# Side-chain substitutions in a minibinder against a DUF3168 domain-containing protein

The target is a DUF3168 domain-containing protein, and the sequence used here may represent a single domain of it. The binding site lies mainly on β-strands and their adjoining loops, where aromatic and aliphatic side chains sit among charged and polar ones.

Target sequence: MLPLKVIQQLIKESDLFKQVYIGKLDNKKEKSLGIYHRKSSGTPIKALGGLEHTSYGISPLSLLIHWNKSFVETEDAAIKLFQFLQTKDKAFQIGDTVVRYLSLAVPEPQDVGTDDSGVYEFVIWIDVIYERK

The starting design is a minibinder of 75 residues: SERRAAQREAERLYRELRARGASDREILAAVDASPIARRYRDRMADLSGLPPRPMGRLLFGLMKRGQEPPFAALD

This is the structural model for those sequences.
């Protein structure tokens, strides 16, 4: 299973967010992002070239953007993150982990309105294709 | 599956209330109050790892656009 710290570090390199949380976004801090594992999609490893799957894995993730009380600023941040993730279509390494590429599982950031405090949020779903050690 | 039945109930509520002129906020509240329809949000939140409230808002937007969640094949 891909350690979420890998994606935390990647997203920190975008310089977009004040805080990047793993598995928990219950903080009222603005300009933050939460990283969550999705359950297995059931997408067969065969769809990615069959027998190669013994050498790498797929980690489906949810990214929850929790920005501020301005829709325009929040939308801009979501688009910037989406564009940053689009650049990760080639292999890269963070620590001991080699990521082959990211796949964006939605065509655009998903507007999910505000939380109870009026803070705007967006969701981006990604699949991370990584090499197993 | 229970998730598909819950999804159909949420979509039924959406269409019924929208036809009666309900606002987005009113429809979201009705879905959250329905024991059957609420299971759709709850199941998808469990699958996605997201908190239930943002998940419910995401599913509502997809219903408005006539789209399925990208993990509909998880059933």
């Amino acid at each position: 299973m891909l350690p979420l710290k890998v994606i935390q570090q990647l997203i920190k390199e975008s310089d977009l967010f004040k805080q990047v949380y793993i598995g928990k976004l219950d903080n009222k801090k603005e300009k933050s992002l939460g990283i969550y594992h999705r359950k297995s999609s059931g997408t067969p490893i065969k769809a990615l070239g069959g027998l190669e799957h013994t050498s790498y894995g797929i980690s489906p993730l949810s990214l929850l953007i929790h920005w501020n009380k301005s829709f325009v600023e929040t939308e801009d941040a979501a688009i910037k993150l989406f564009q940053f993730l689009q650049t990760k279509d080639k292999a890269f390494q963070i620590g001991d982990t080699v990521v082959r590429y990211l796949s964006l599982a939605v065509p655009e950031p998903q507007d999910v309105g505000t939380d109870d405090s009026g803070v705007y949020e967006f969701v981006i779903w990604i699949d991370v294709i990584y090499e197993r050690k | 599956s229970e998730r598909r039945a819950a999804q159909r109930e949420a979509e039924r509520l959406y269409r019924e209330l929208r036809a009666r002129g309900a606002s987005d906020r009113e429809i979201l509240a009705a879905v959250d109050a329905s024991p059957i329809a609420r299971r759709y949000r709850d199941r998808m939140a469990d699958l996605s790892g997201l908190p239930p409230r943002p998940m419910g808002r995401l599913l509502f937007g997809l219903m408005k656009r006539g789209q399925e969640p990208p993990f509909a094949a998880l059933d």

In the starting complex, binder helix 3 meets target K39 and S62, and the following loop lies against target Y36, S62, L64 and V123. Binder helix 4 covers target L64, V112, V123 and W125 and reaches the acidic D116 and E121, while a loop near the binder's C-terminus touches target V106 and W125.

Every binding outcome comes from computationally rating a predicted structure, and nothing is measured. Each trial applies script-chosen substitutions to the running best, initially the starting design, and is compared with it.

## 1. Positions 46, 51 and 70

The first trial combines D to E at position 46, P to M at position 51 and P to Y at position 70, and is predicted to bind far worse. In the starting design, binder D46 forms a salt bridge with target K39, binder P51 rests against target Y36 and L64, and binder P70 touches target V106 and W125. The variant cannot be placed reliably on the target. Removing two prolines may loosen their loops, but the three effects cannot be separated here.

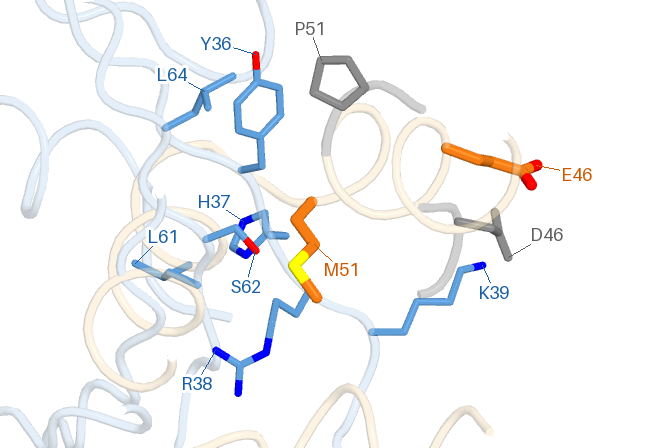
P to M at position 51 and D to E at position 46 are overlaid on the earlier pose near target Y36, K39 and L64, with old side chains gray, new ones orange and target residues blue. In every panel, a dashed line is a polar contact in that particular model; the text counts only contacts that most of the models share.

## 2. Position 47

Substituting L to F at position 47 improves predicted binding. This helix 3 residue keeps its main-chain hydrogen bond to the backbone of target K39, and the new ring also lies against that lysine. The methylene groups of lysine offer a nonpolar surface to an aromatic ring, which plausibly accounts for the gain. F47 is carried forward.

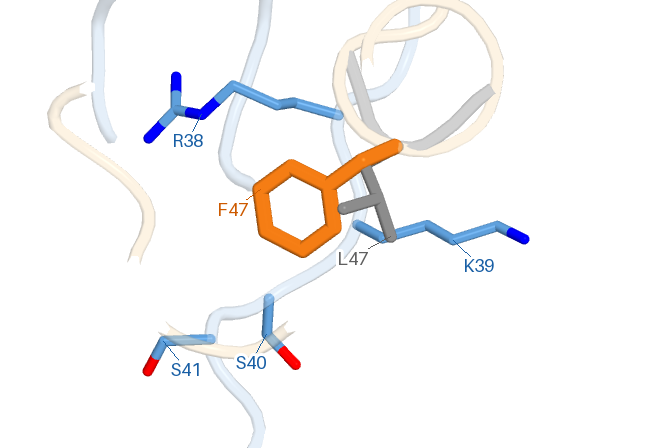
L to F at position 47 is shown with target R38, K39, S40 and S41.

## 3. Positions 46, 49 and 71

With D to W at position 46, G to M at position 49 and F to E at position 71, the design underperforms severely in silico. Beforehand, binder D46 pairs with target K39, the loop residue G49 only grazes target Y36 and H37, and binder F71 lies against target R38 and W125. No dependable pose emerges for the variant. The lost charge pair, the lost flexibility of glycine and the replacement of a ring by an acid could each contribute.

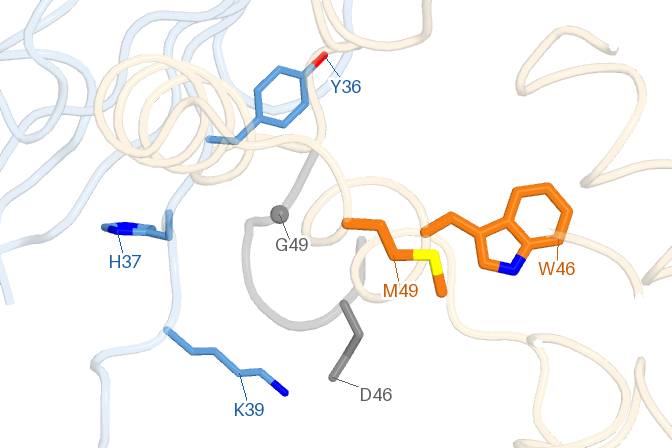
D to W at position 46 and G to M at position 49 are overlaid on the earlier pose beside target Y36, H37 and K39.

## 4. Position 46

On its own, D to E at position 46 greatly reduces predicted binding. Both acids form a salt bridge with target K39, so the contacts do not explain the loss. The extra methylene of glutamate may fit the local geometry less well; in any case, conserving charge is not enough. D46 stays.

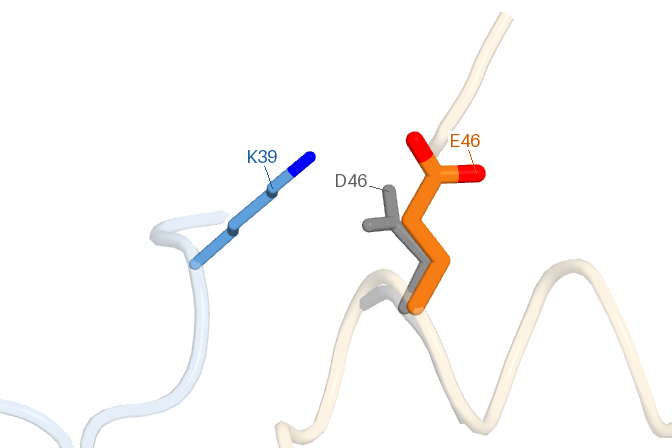
D to E at position 46 is shown with target K39.

## 5. Positions 48, 51 and 71

A variant carrying S to E at position 48, P to M at position 51 and F to W at position 71 is predicted to bind much worse. In the running best, the backbone of binder S48 hydrogen-bonds to target S62, binder P51 contacts target Y36 and L64, and binder F71 contacts target R38 and W125. All three replacements are larger and might crowd the interface, but the variant's placement is too uncertain to tell.

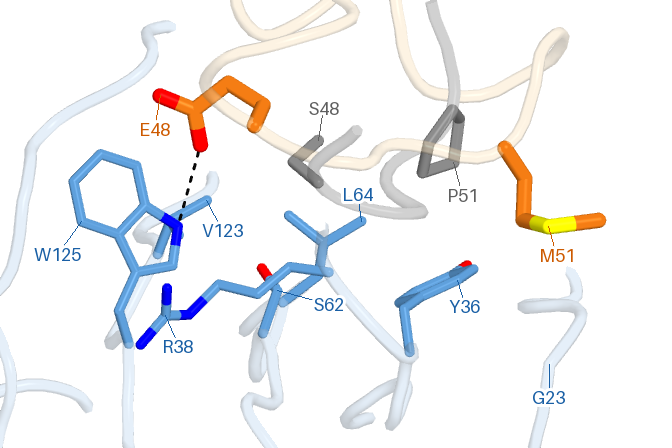
S to E at position 48 and P to M at position 51 appear with target residues including Y36, R38, S62 and L64.

## 6. Position 51

Changing P to S at position 51 sharply reduces predicted binding. The proline ring sits against target Y36 and L64, whereas the serine variant has no well-defined pose. Proline both restrains a loop and supplies nonpolar surface, and with the present neighbouring residues the design seems to depend on one or both properties.

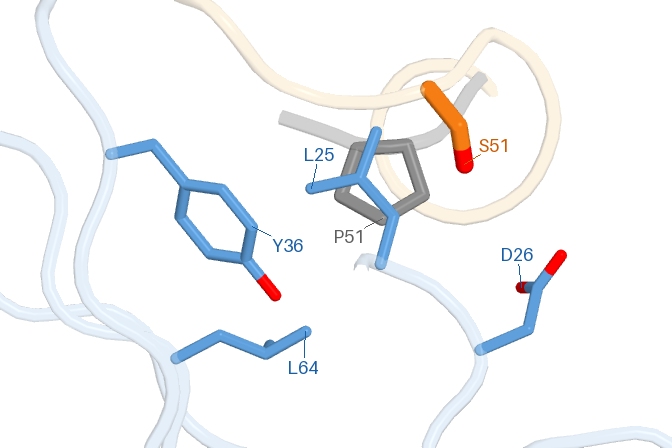
P to S at position 51 is shown with target L25, D26, Y36 and L64.

## 7. Position 58

After L to S at position 58, the design underperforms in silico. The leucine, on helix 4, fits against a hydrophobic patch formed by target V112, V123 and W125. The serine instead hydrogen-bonds to target D111, and the binder adopts a different pose. A small polar side chain probably cannot cover this patch, and L58 is retained.

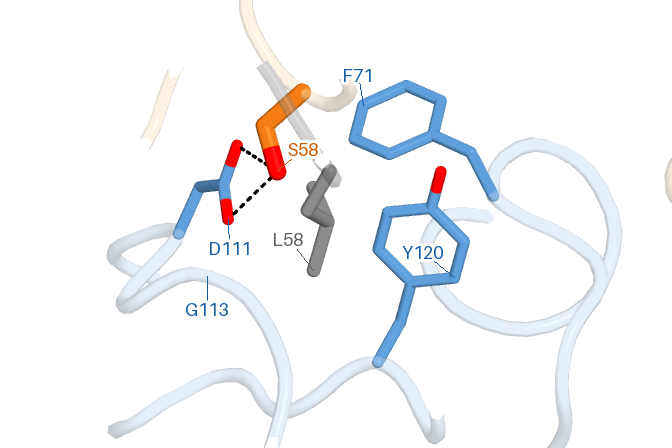
L to S at position 58 is shown with the old binder overlaid on the new pose, near target F71, D111, G113 and Y120.

## 8. Position 70

The substitution P to R at position 70 gives a design predicted to bind far worse. Binder P70 lies against target W125, and the arginine variant cannot be positioned with confidence. A compact, rigid residue may suit this loop and the target's indole ring better than a long, charged one.

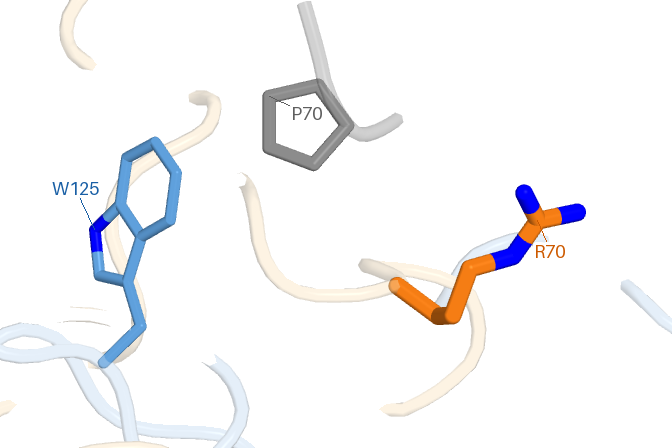
P to R at position 70 is overlaid on the earlier pose next to target W125.

## 9. Positions 46, 47 and 73

Together, D to R at position 46, F to Y at position 47 and A to I at position 73 reduce predicted binding. Binder Y47 preserves both the backbone hydrogen bond and the packing with target K39. Binder I73, like the alanine, only brushes target S41, although the neighbouring L74 gains contact with that serine. Binder R46 loses the salt bridge and scarcely reaches target K39. Reversing the charge beside a lysine is a likely cause, though the trial does not isolate it.

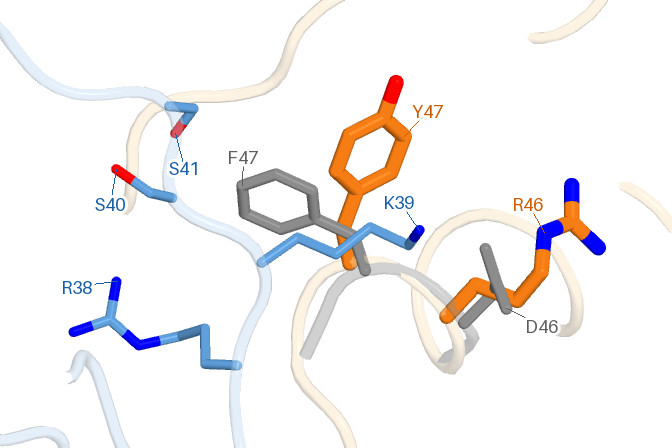
F to Y at position 47 and D to R at position 46 appear with target R38, K39, S40 and S41.

## 10. Position 57

With R to F at position 57, predicted binding is greatly reduced. This helix 4 arginine hydrogen-bonds to the backbone of target V112 and T114, lies against both, and forms a salt bridge with target E121. Phenylalanine keeps only the packing with V112, and the pose shifts.

Binder F47 and L50 gain contacts with target W125 and L64, respectively, while binder P54 and L58 lose theirs with target L64 and V123. Binder R53 trades its salt bridge with target D116 for a hydrogen bond to target N27. The ring can neither donate hydrogen bonds nor pair with an acid, which probably unsettles the helix's placement.

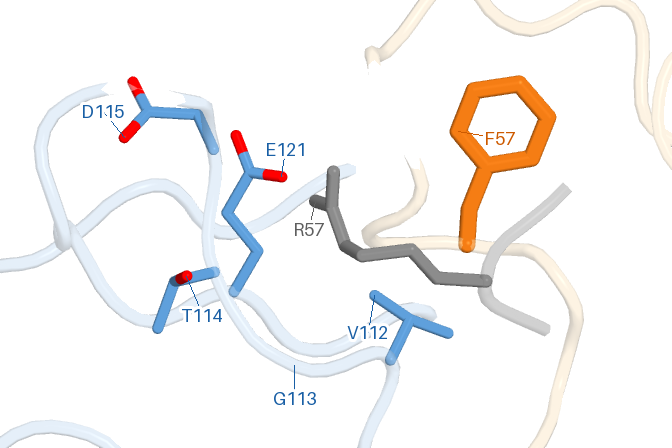
R to F at position 57 is shown with target V112, G113, T114, D115 and E121.

## 11. Position 55

The variant with M to R at position 55 underperforms by a wide margin in silico. In the running best this helix 4 methionine makes only marginal contact with target W125, and the variant has no reliable pose, so the contacts explain little. A charge may be poorly accommodated near the hydrophobic patch, or may disturb the binder's own packing.

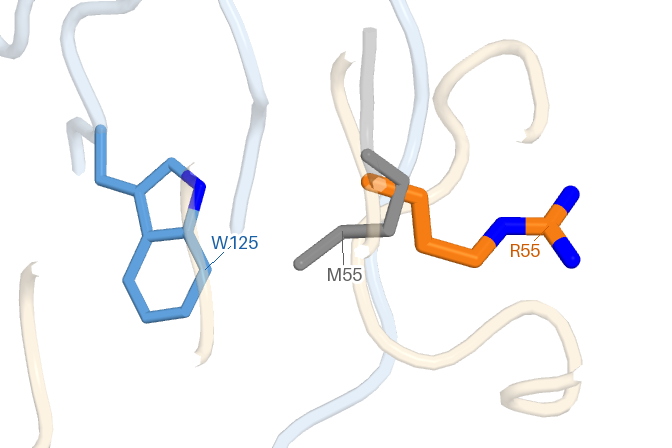
M to R at position 55 is shown with target W125.

## 12. Positions 47, 51 and 54

Combining F to Q at position 47, P to S at position 51 and P to V at position 54 yields a design that outperforms the running best in silico. Binder Q47 keeps the backbone hydrogen bond to target K39 but lacks the ring's packing. Binder S51 leaves target Y36 and L64 and lightly touches target L25 and D26, while binder V54 maintains contact with target L64. Elsewhere, binder R53 leaves target D116 to pair with target D26 and E121 and rest against D115. Binder R57 loses its salt bridge with target E121 and its hydrogen bond to target V112.

S51, strongly unfavorable alone in trial 6, is thus tolerated in this company. Replacing a proline in helix 4 may let the adjacent loop settle differently, but no single substitution can be credited. All three are carried forward.

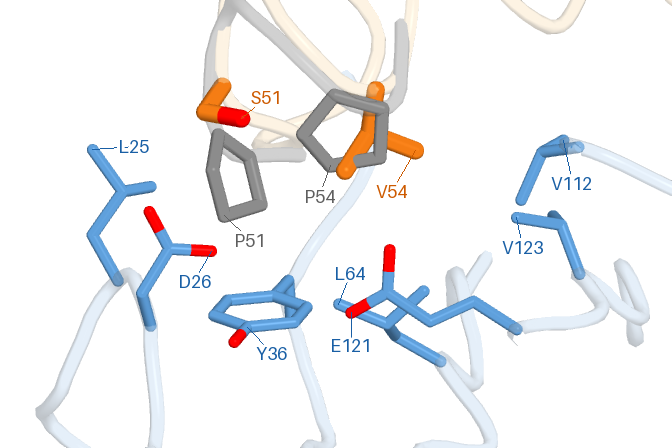
P to V at position 54 and P to S at position 51 appear with target residues including L25, D26, Y36 and L64.

## 13. Position 46

Repeated on the new running best, D to E at position 46 is predicted to bind worse. This time the salt bridge with target K39 disappears, and the glutamate finds no consistent partner. Binder L74 gains contact with target S41, while binder P70 loses contact with target V106. Taken with trial 4, this suggests that the shorter acid fits better whether or not glutamate forms the bridge.

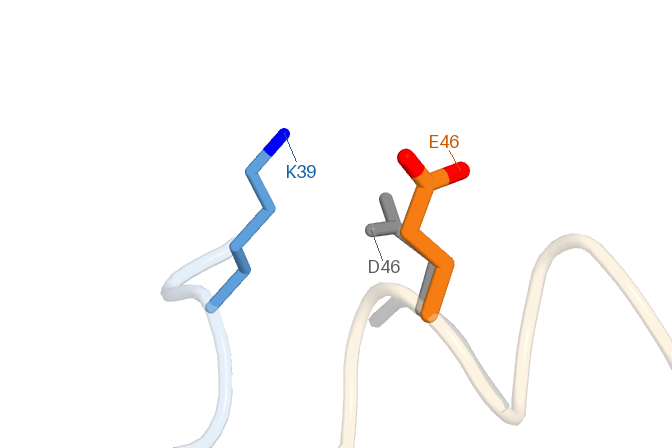
D to E at position 46 is shown beside target K39.

## 14. Position 58

Introducing L to Y at position 58 improves predicted binding. Tyrosine keeps leucine's contacts with target V112 and W125, gives up target V123, and both lies against and hydrogen-bonds to target Q110. Its ring appears to supply the nonpolar bulk that serine lacks in trial 7, while its hydroxyl can serve the polar edge of the patch.

Binder V54 now also reaches target V112, and binder R57 recovers its hydrogen bond to target V112 and its salt bridge with target E121. Binder R53 releases target D26, D115 and E121. Y58 joins the running best.

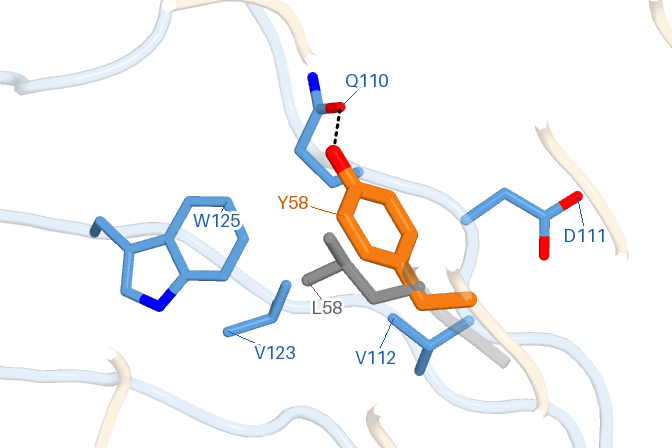
L to Y at position 58 is shown with target Q110, D111, V112, V123 and W125.

## 15. Position 71

The substitution F to Y at position 71 leaves predicted binding essentially unchanged. At this stage neither ring makes a persistent contact with the target, so the added hydroxyl presumably has little to act on. F71 is kept.

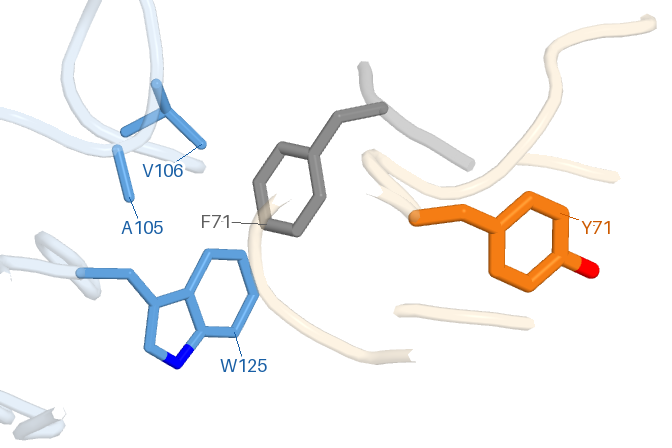
F to Y at position 71 is shown with target A105, V106 and W125.

## 16. Position 53

With R to E at position 53, the design is predicted to bind better. In the running best this helix 4 arginine forms a salt bridge with target D116, whereas glutamate places a negative charge close to the same acid. That would ordinarily be repulsive, so the contacts do not account for the result. One possibility is that an acid near the start of the helix stabilizes the binder itself. E53 is carried forward.

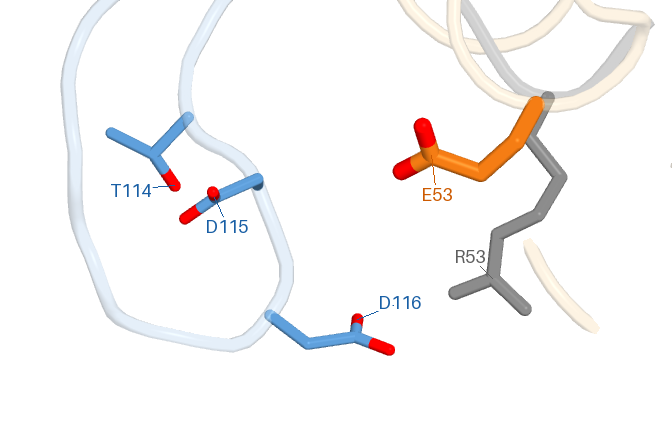
R to E at position 53 is shown with target T114, D115 and D116.

## The resulting design and what the predictions favor

The overall best design comes from trial 16: SERRAAQREAERLYRELRARGASDREILAAVDASPIARRYRDRMADQSGLSPEVMGRYLFGLMKRGQEPPFAALD

It is predicted to bind far better than the starting design, and its interface is modelled with confidence. The net substitutions are L to Q at position 47, P to S at position 51, R to E at position 53, P to V at position 54 and L to Y at position 58.

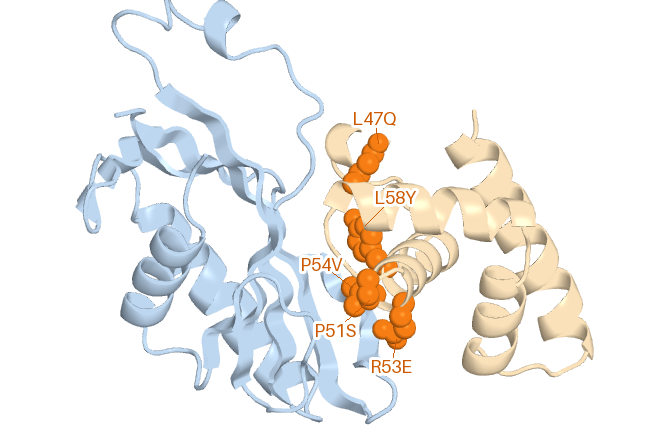
The whole final complex is shown with the target pale blue, the binder pale orange and the side chains that differ from the start as orange spheres.

The predictions favor nonpolar cover of the target's strands, supported by two charged anchors. One anchor is aspartate at binder position 46, paired with target K39. The other is arginine at position 57, which engages target E121 and the backbone of V112 and T114. The cover comes from binder L50 on target Y36 and V123, binder V54 on target L64 and V112, and a large residue at position 58 on target V112 and W125. Tyrosine, which also hydrogen-bonds to target Q110, fares best of those tried there. Binder P70 and L74 extend the cover to target V106, Q110 and W125.

Binder positions 47 and 48 contribute backbone hydrogen bonds to target K39 and S62. Phenylalanine is favored over leucine at 47, although a ring is not essential. Glutamate is favored over arginine at 53, for reasons the contacts leave open.

The predictions disfavor lengthening the acid at position 46, exchanging R57 for a nonpolar ring, putting a small polar residue at 58, and placing arginine at 55 or 70. They also disfavor serine at position 51 as a lone substitution, and support it only in the combination tried with Q47 and V54.